Interviewer: The target is a DUF2185 domain-containing protein from a Planctomycetota bacterium, and the binder is a nanobody, a single antibody domain that binds mainly through three loops, CDR1 to CDR3. Here are both starting sequences, each numbered sequentially from its first residue.
Target: MSDHSTVWPFDEPSNVAVYTSTHVMRAGLPVLLVTHDDGDGAWQFHYGGDVEDVDAMIVALASVLKLHPELSELADLPYGWKAERESPEHPWVRKPRVDS
Starting nanobody: QVQLVESGGGLVQAGGSLRLSCAASGRTDSILAVGWFRQAPGKERDIVAAIELYGDSTYYADSVKGRFTISRDNAKNTVYLQMNSLKPEDTAVYYCNAALKSDNTRGFSSSWGQGTQVTVSS

The two are predicted to dock like this:
């Protein structure tokens, strides 16, 4: 029996690799930028500011959702799109990525 | 830009060892982190181990701690997964994945390998 006995919200499995940074996973900063890349279908979760090479992390999708469960609302973000918000109190704005 | 090729899989008896390699080519100076993942038939793909190349931090899933070791070699173009004390439940296709530096300073790009089969017989 899994820890999420209800429906898992993403098309990808809970243990799929996702990219994030120490800002999100270790410093506790909110997620303000989410991308669903059209090249390999990878998800990224970022605090919205600049990230440095030393901040890069690969984790399971479920690990990010455990810290930030509100991100489940973005499970339907299409391939090649991003979502941004100014703060956790602001709504997400979704748009196609211009760099793909 | 970056291509990843896994090798070193095979059939091994329980208690045995295998060393997996994730060989990178192309713009290998862009690699920031590498993870090993595995997927058994009918199961979700699980993170196994990861290494952050600039920070030198490592991560291991609880199920492999003390048995598996992730490491890097050859000017950081190859990442290894040394798998000791193998169990039948370690049977899976093993994939490597890389987080890559990108022009977008707020995020990363990524690359997956095609996978290598590990089969542990009882």
């Amino acid at each position: 029996m899994s820890d999420h006995s209800t429906v898992w919200p993403f098309d990808e499995p809970s243990n799929v690799a996702v990219y994030t940074s120490t800002h999100v996973m270790r410093a506790g900063l909110p997620v303000l930028l989410v991308t669903h890349d059209d090249g390999d279908g990878a998800w990224q979760f970022h605090y919205g500011g600049d990230v440095e090479d030393v901040d890069a992390m690969i984790v399971a999708l479920a690990s990010v959702l455990k810290l930030h469960p509100e991100l489940s609302e973005l499970a339907d973000l299409p391939y090649g799109w991003k979502a941004e918000r100014e703060s956790p109190e602001h709504p997400w704005v979704r748009k196609p990525r211009v760099d793909s | 830009q970056v291509q990843l090729v896994e090798s070193g899989g095979g059939l091994v008896q329980a208690g045995g060892s295998l060393r997996l390699s994730c060989a990178a080519s192309g713009r290998t100076d862009s690699i920031l982190a590498v993870g090993w993942f595995r997927q058994a038939p009918g199961k979700e793909r699980d993170i196994v181990a990861a290494i952050e190349l600039y920070g030198d931090s490592t991560y291991y899933a609880d199920s492999v701690k003390g048995r598996f070791t992730i490491s890097r070699d050859n000017a950081k173009n190859t990442v290894y997964l040394q798998m000791n004390s193998l169990k039948p439940e370690d049977t899976a296709v093993y994939y490597c994945n890389a987080a890559l530096k990108s022009d977008n300073t707020r995020g990363f790009s990524s690359s997956w390998g095609q996978g290598t089969q590990v089969t542990v017989s009882s």
What does the binding site look like?

Designer: It is mostly the face of a beta sheet, with a short helix and several loops around it. Target residues Tyr19, Leu33, His46, Ala56 and Ile58 offer aromatic and greasy surface. Around them sit acids, including the target's Asp37, Asp40, Asp50 and Asp53, and a few bases, such as its Arg26 and Lys82. All the structures and binding outcomes we discuss are computed predictions; nothing here has been measured.

Interviewer: Start in CDR3, with the nanobody's Gly107 to Ile. Should this mutation go into the affinity-maturation round?

Designer: Yes; it is predicted to boost binding, so this mutant becomes the reference. Gly107 has no side chain and only comes near the target's Gln44, His46 and Val51. Ile107 packs against the target's Leu33 and His46. The likely gain is greasy surface where there was none.

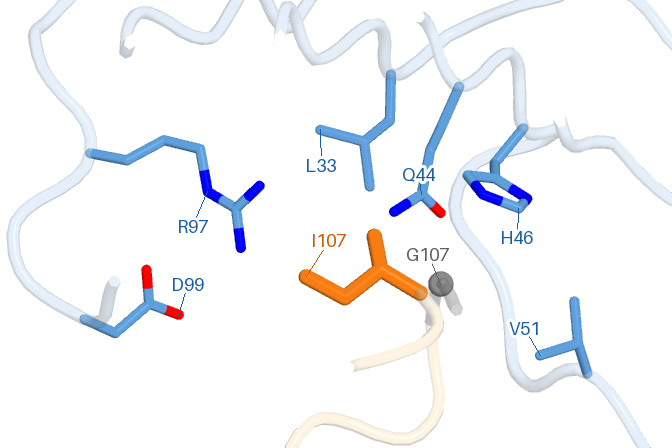
Close-up of the nanobody's Gly107 to Ile mutation, with the old side chain gray, the new one orange, and target residues including Leu33, His46 and Val51 in blue. Dashes in these pictures mark polar contacts in a single prediction; the text counts only contacts that most of the models share.

Interviewer: Next door is Phe108. Claim: the Phe108 to Glu mutant is a better binder than the reference. Agree or disagree?

Designer: Disagree; it is predicted to bind far worse, and the reference stays. Phe108 packs against the target's His46, Val51 and Ala56, while its backbone hydrogen-bonds to the target's Gln44. With Glu108, the model can't place the residue with any confidence. A negative charge probably suits this largely greasy spot badly.

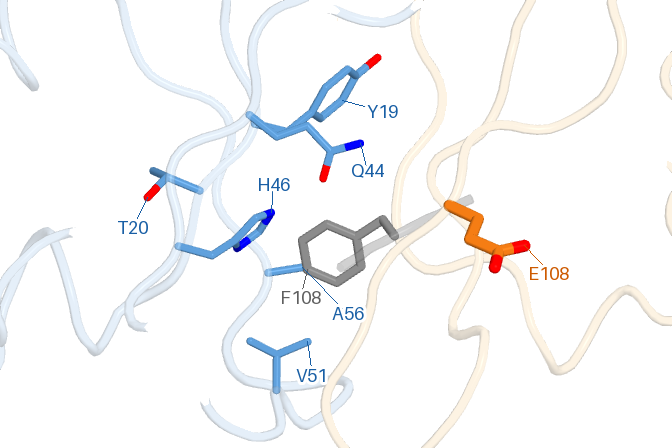
Close-up of the nanobody's Phe108 to Glu mutation, laid onto the earlier design's pose, near target residues His46, Val51 and Ala56.

Interviewer: On the other side of Ile107 is Arg106. Is the Arg106 to Ile mutant a stronger or weaker binder than the reference?

Designer: Weaker, and by a large margin in the prediction, so it isn't carried forward. Arg106 forms a salt bridge with the target's Glu84 and packs against its Leu33, Gly48 and Gly49, despite having the target's Lys82, another positive charge, close by. The Ile106 mutant has no reliable predicted pose. Isoleucine can't pair with Glu84, which may be a large part of the loss.

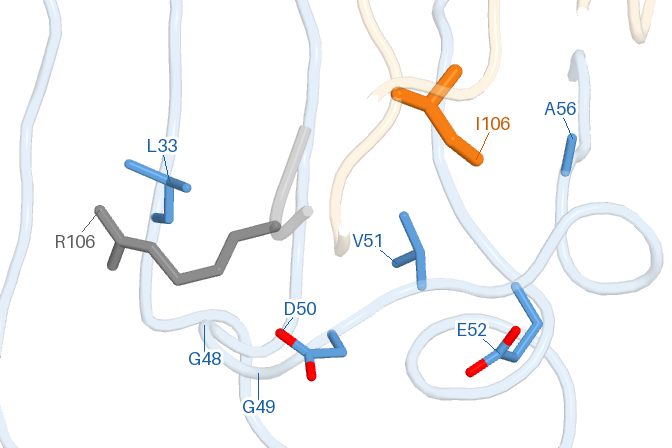
Close-up of the nanobody's Arg106 to Ile mutation, laid onto the earlier design's pose, near target residues Leu33, Gly48 and Gly49.

Interviewer: Near the end of CDR3 there is Ser110 to Arg. Should this mutation go into the affinity-maturation round?

Designer: Yes; binding is predicted to improve, and the mutant becomes the reference. Ser110 makes no lasting contact in the previous reference. Arg110 packs against the target's Tyr19 and Asp37 and forms salt bridges with its Asp37 and Asp40. A positive charge among acids is the probable reason. Elsewhere, the nanobody's Ile47 and Tyr59 also gain contacts with the target.

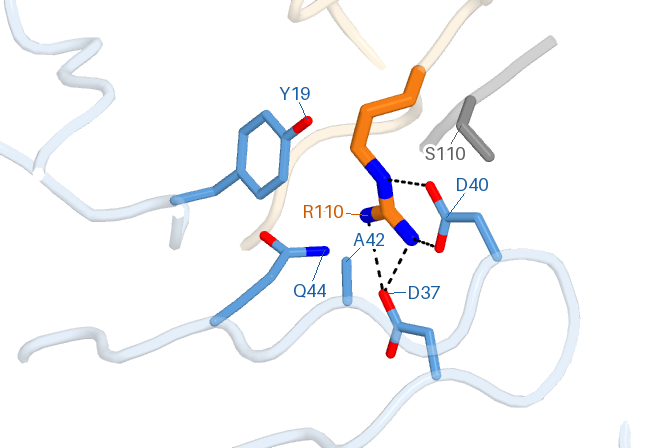
Close-up of the nanobody's Ser110 to Arg mutation near target residues Tyr19, Asp37 and Asp40.

Interviewer: Moving to CDR1, Leu32 sits beside the target's Asp53. Claim: the Leu32 to Lys mutant is a better binder than the reference. Agree or disagree?

Designer: Disagree; the prediction is far weaker binding, and the reference is unchanged. Leu32 packs against the target's Asp53 and Ala56. Lys32 might be expected to pair with Asp53, yet no trustworthy pose emerges. Perhaps the greasy contact with Ala56 matters more here than an added charge.

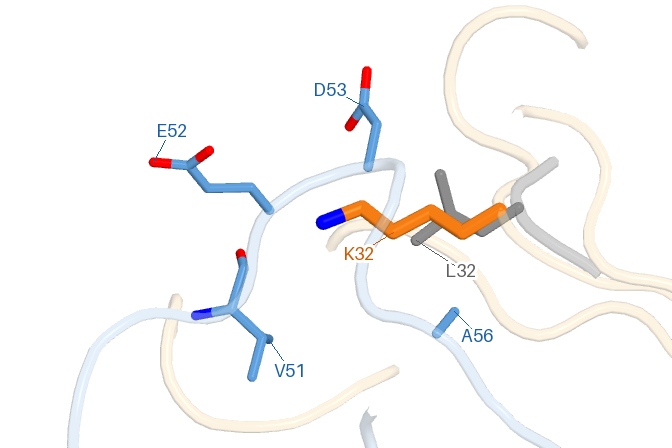
Close-up of the nanobody's Leu32 to Lys mutation near target residues Asp53 and Ala56.

Interviewer: In CDR2, consider Tyr54 to Leu. Is this mutant a stronger or weaker binder than the reference?

Designer: Weaker, according to the prediction, so Tyr54 stays. The contacts explain little of it: both Tyr54 and Leu54 pack against the target's Asp53 and Val54. The one contact lost is elsewhere, where the nanobody's Tyr59 no longer packs against the target's Val59. Leucine's lack of an aromatic ring may contribute.

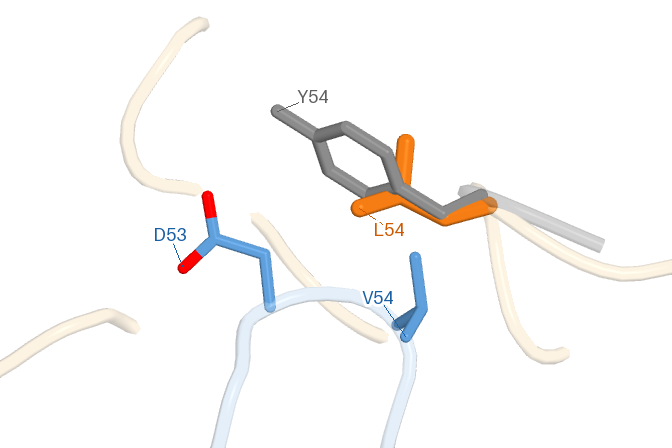
Close-up of the nanobody's Tyr54 to Leu mutation near target residues Asp53 and Val54.

Interviewer: Now a double mutant in CDR3, Thr105 to Ser with Arg110 to Asn. Should these mutations go into the affinity-maturation round?

Designer: Optional; predicted binding is about the same, and the reference stays. Ser105 keeps the hydrogen bond to the target's Asp50 and the backbone pairing with its Val51, but no longer packs against Asp50. Asn110 gives up both salt bridges, though it still packs against the target's Tyr19 and hydrogen-bonds to its Asp40. That remaining polar contact may soften the loss of charge, but the pair can't tell us what each mutation does alone.

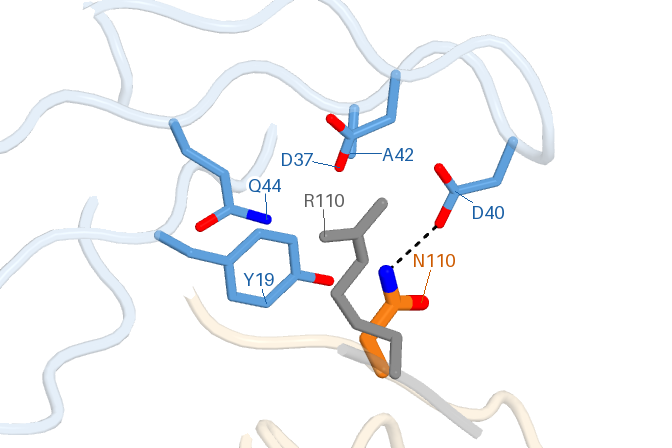
Close-up of the nanobody's Arg110 to Asn mutation near target residues Tyr19, Asp37 and Asp40.

Interviewer: Another pair, this time in CDR2: Glu52 to Arg with Tyr54 to Gly. Claim: this mutant is a better binder than the reference. Agree or disagree?

Designer: Agree; it is predicted to bind better and becomes the reference. The contacts don't readily explain why. Glu52 has a salt bridge with the target's Arg26, whereas Arg52 sits near that same positive charge and packs against the target's Thr22 and Ala56. Gly54 loses the tyrosine's packing on the target's Asp53 and Val54. The nanobody's Tyr59 does gain a hydrogen bond to the target's Ser63. Neither mutation can be credited separately.

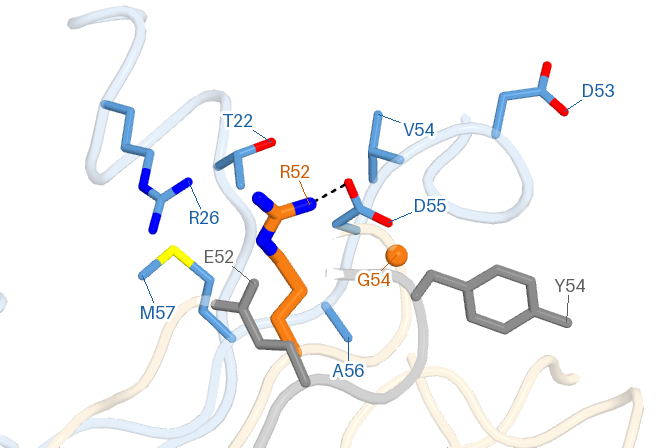
Close-up of the nanobody's Glu52 to Arg and Tyr54 to Gly mutations near target residues Thr22, Arg26, Val54 and Ala56.

Interviewer: Still in CDR2, there is Ser57 to Trp. Is this mutant a stronger or weaker binder than the reference?

Designer: Stronger, in the prediction, so it becomes the reference. The nanobody's Ser57 hydrogen-bonds to the target's Arg26. Trp57 swaps that for packing against the target's Met57 and Ile58. The broad aromatic side chain probably pays off on this greasy strand. The nanobody's Arg52 also shifts, now packing against the target's Val54 and hydrogen-bonding to the backbone of its Ala56.

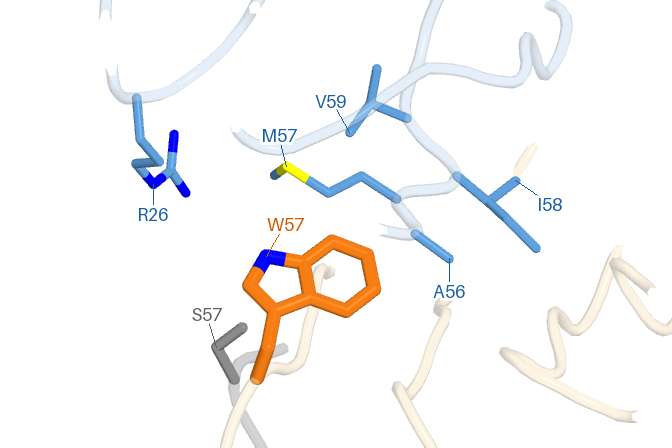
Close-up of the nanobody's Ser57 to Trp mutation near target residues Arg26, Met57 and Ile58.

Interviewer: Here is a triple mutant: Gly54 to Tyr in CDR2, plus Asn97 to Leu and Ile107 to Trp in CDR3. Should these mutations go into the affinity-maturation round?

Designer: Yes; together they are predicted to boost binding, and the triple mutant becomes the reference. Tyr54 restores packing on the target's Asp53 and Val54. Leu97 gives up Asn97's hydrogen bond to the target's Tyr19 but packs against both Tyr19 and Ile58. Trp107 trades Ile107's contact with the target's His46 for packing against its Leu33, Lys82 and Arg97. Added greasy and aromatic surface is a plausible common thread, though the gain can't be divided among the three.

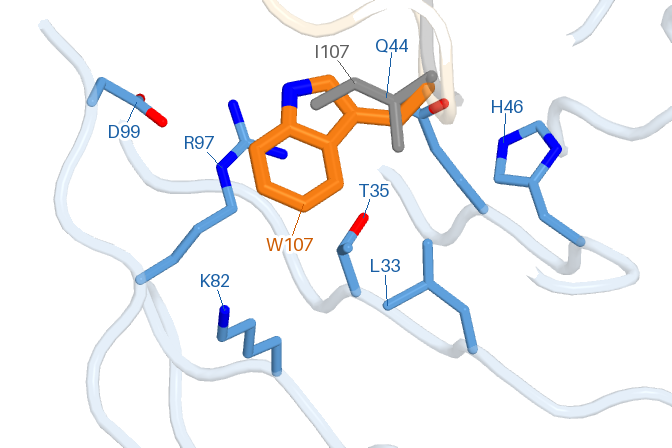
Close-up of the nanobody's Ile107 to Trp mutation near target residues Leu33, His46, Lys82 and Arg97.

Interviewer: Another triple: Trp57 to Ser, Ala99 to Val and Phe108 to Tyr. Claim: this mutant is a better binder than the reference. Agree or disagree?

Designer: Disagree; it is predicted to bind far worse, and the reference stays. Ser57 loses Trp57's packing on the target's Met57, Ile58 and Val59. Val99 keeps Ala99's contact with the target's Tyr19 and adds Ile58. Tyr108 keeps most of Phe108's packing but loses Tyr19, while hydrogen-bonding to the backbone of the target's Glu52 and Ala56. The lost tryptophan surface may hurt, but this mutant alone can't say which mutation is responsible.

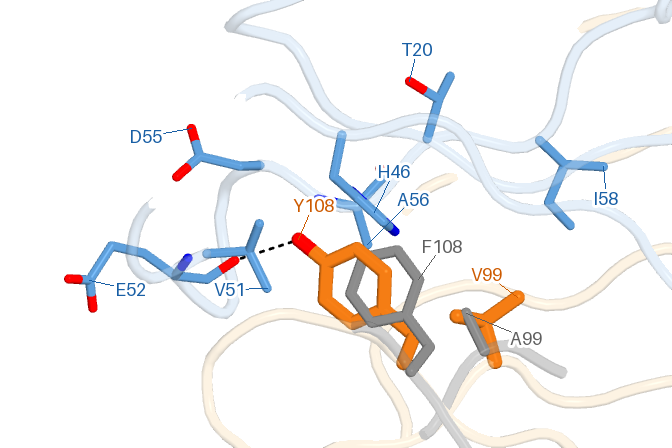
Close-up of the nanobody's Phe108 to Tyr and Ala99 to Val mutations near target residues His46, Val51, Ala56 and Ile58.

Interviewer: Then take Phe108 to Tyr by itself. Is this mutant a stronger or weaker binder than the reference?

Designer: Weaker, again by a large predicted margin, so Phe108 remains. This one mutation is enough for a severe predicted loss, which leaves the other two in the triple unjudged. Tyr108 still packs against the target's His46, Val51 and Ala56, keeps the backbone bond to its Gln44, and gains a hydrogen bond to the backbone of Ala56. It loses packing on the target's Tyr19. The extra polar hydroxyl may be costly in greasy surroundings, even with a partner.

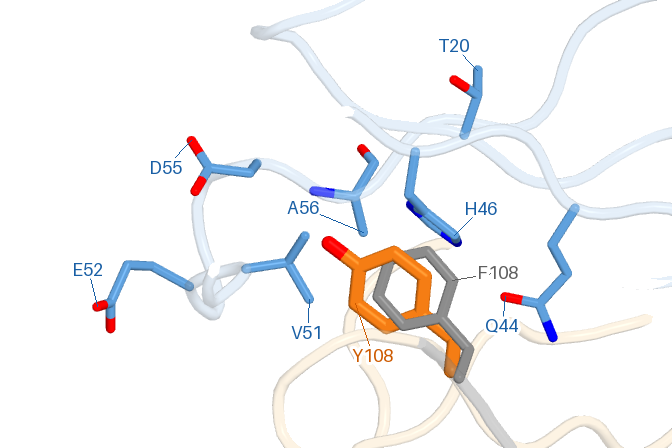
Close-up of the nanobody's Phe108 to Tyr mutation near target residues Gln44, His46, Val51 and Ala56.

Interviewer: Back to CDR2, with Arg52 to Trp. Should this mutation go into the affinity-maturation round?

Designer: No; it is predicted to undermine binding badly, and the reference is kept. Arg52 packs against the target's Val54 and hydrogen-bonds to the backbone of its Val54 and Ala56, despite the nearby positive charge of its Arg26. Trp52 has no dependable predicted placement. A bulky aromatic side chain probably can't replace arginine's polar contacts here.

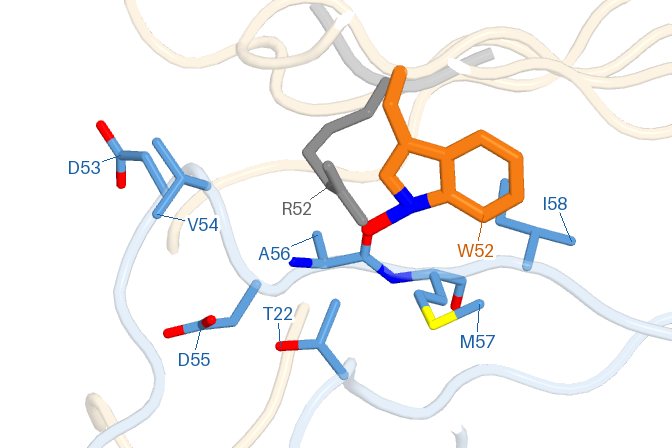
Close-up of the nanobody's Arg52 to Trp mutation near target residues Val54, Ala56 and Met57.

Interviewer: Tyr59 is at the far end of CDR2. Claim: the Tyr59 to Arg mutant is a better binder than the reference. Agree or disagree?

Designer: Disagree; the prediction is much weaker binding, and Tyr59 stays. It packs against the target's Val59 and hydrogen-bonds to the backbone of its Ala60. Arg59 keeps the first contact but not the second. Nearby, the nanobody's Trp57 loses its packing on the target's Ile58, and Arg52 loses its hydrogen bond to the backbone of Ala56. A charged side chain in place of an aromatic one may disturb this greasy edge.

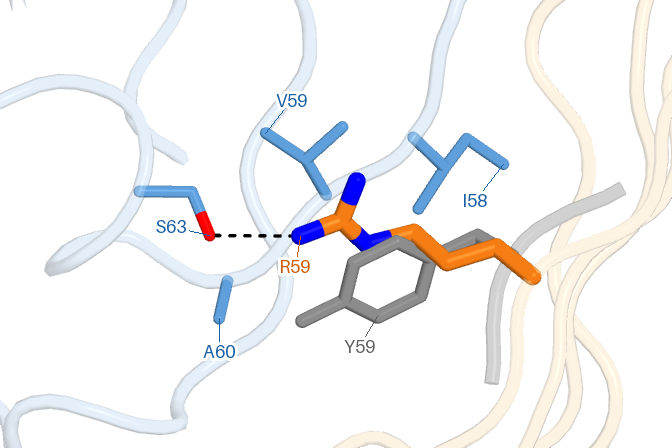
Close-up of the nanobody's Tyr59 to Arg mutation near target residues Ile58, Val59 and Ala60.

Interviewer: In CDR3, Leu97 to Asn comes together with Trp107 to Leu. Is this mutant a stronger or weaker binder than the reference?

Designer: Weaker, and far so in the prediction; the reference doesn't change. Leu97 packs against the target's Tyr19 and Ile58, and Trp107 against its Leu33, Lys82 and Arg97. The model gives no secure position for Asn97 or Leu107. Both mutations reduce greasy or aromatic surface, a likely handicap, but their shares can't be separated.

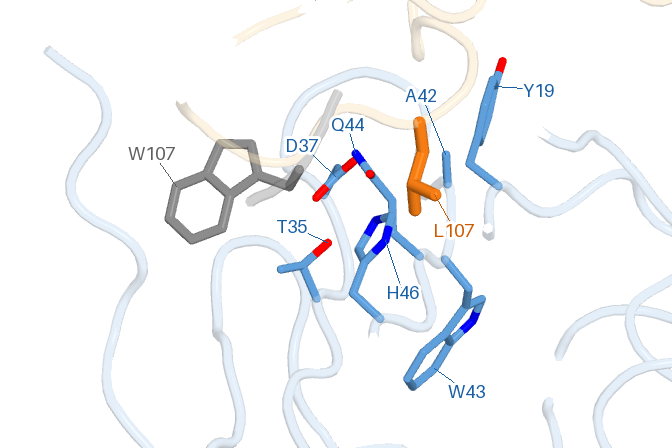
Close-up of the nanobody's Trp107 to Leu mutation, laid onto the earlier design's pose, near target residues Tyr19, Gln44 and His46.

Interviewer: What about Asp103 to Ala, also in CDR3? Should this mutation go into the affinity-maturation round?

Designer: Optional; predicted binding is about unchanged, and the reference stays as it is. Neither Asp103 nor Ala103 makes a lasting contact with the target, which probably explains the indifference. Small shifts elsewhere, such as the nanobody's Arg110 packing against the target's Ala42, come with no clear predicted benefit.

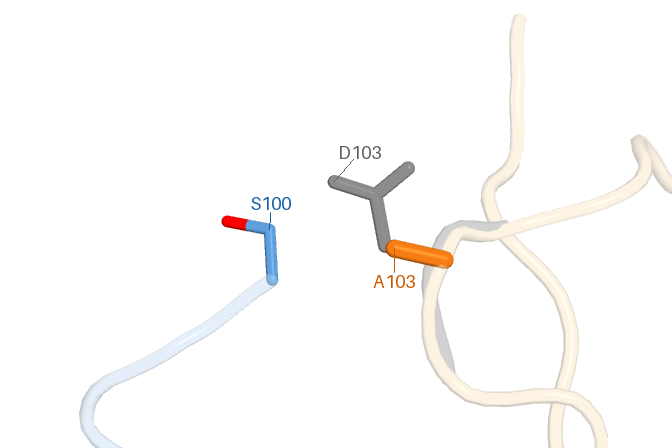
Close-up of the nanobody's Asp103 to Ala mutation near target residue Ser100.

Interviewer: One more triple mutant: Arg52 to Leu, Leu97 to Asn and Phe108 to Trp. Claim: it is a better binder than the reference. Agree or disagree?

Designer: Disagree; it is predicted to bind far worse, so the reference holds. Leu52 loses Arg52's hydrogen bonds and makes no firm contact. Asn97 hydrogen-bonds to the target's Tyr19 but loses the packing on Tyr19 and Ile58. Trp108 retains Phe108's contacts and adds a hydrogen bond to the backbone of the target's Thr20. The nanobody's Tyr54 also loses its packing on the target's Asp53 and Val54. The lost contacts at 52 and 97 may matter, but no single mutation can be blamed.

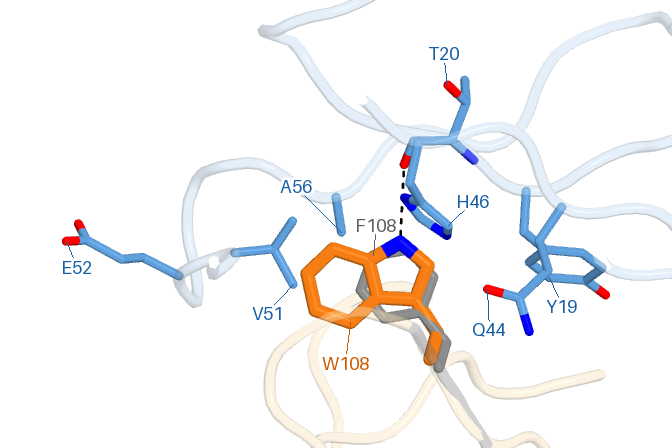
Close-up of the nanobody's Phe108 to Trp mutation near target residues Tyr19, Thr20, His46 and Ala56.

Interviewer: So which design ends up as the overall best?

Designer: The triple mutant that brings in Tyr54, Leu97 and Trp107. Compared with the starting nanobody it carries Arg52, Trp57, Leu97, Trp107 and Arg110; Tyr54 is back to its original identity. It is predicted to bind far better than the start, with a confident modelled interface.
Final nanobody: QVQLVESGGGLVQAGGSLRLSCAASGRTDSILAVGWFRQAPGKERDIVAAIRLYGDWTYYADSVKGRFTISRDNAKNTVYLQMNSLKPEDTAVYYCLAALKSDNTRWFSRSWGQGTQVTVSS

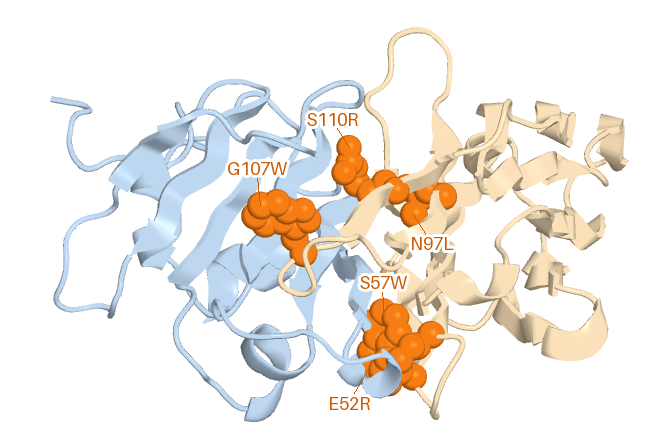
The whole final complex, with the target pale blue, the nanobody pale orange, and the side chains that differ from the start shown as orange spheres.

Interviewer: What does this target want from a binder?

Designer: The predictions favor a greasy, aromatic core with well-placed charges around it. At the nanobody's position 108, they favor phenylalanine against the target's His46, Val51 and Ala56: glutamate and even tyrosine are heavily penalized, while tryptophan is tried only in company. Position 32 favors leucine over lysine, and position 59 favors tyrosine over arginine. Tryptophan at 57, tested on its own, is predicted to help against the target's Met57 and Ile58.

Position 107 favors filling: isoleucine is predicted to beat glycine, and tryptophan arrives in a trio with a predicted gain. Leucine at 97 comes in with that same trio, and asparagine there appears in two combinations predicted to be poor, so the case for leucine is suggestive rather than isolated. Position 54 favors tyrosine over leucine, though glycine is tolerated in a pair that is predicted to bind better overall.

For charge, arginine at 106 suits the target's Glu84, and isoleucine is predicted to fare far worse there. Arginine at 110 suits the target's Asp37 and Asp40 and is predicted to beat serine, but asparagine does about as well in the predictions when paired with serine at 105. Arginine at 52 arrives in a pair, so its own benefit is unproven, yet replacing it with tryptophan is strongly disfavored. Position 103 looks free to vary, judging by the one change modelled there.

What to avoid, then, is putting charge or an extra polar group into the greasy core, or removing the arginine that faces Glu84. A new hydrogen bond or a nearby opposite charge doesn't guarantee a better prediction: tyrosine at 108 and lysine at 32 both show that.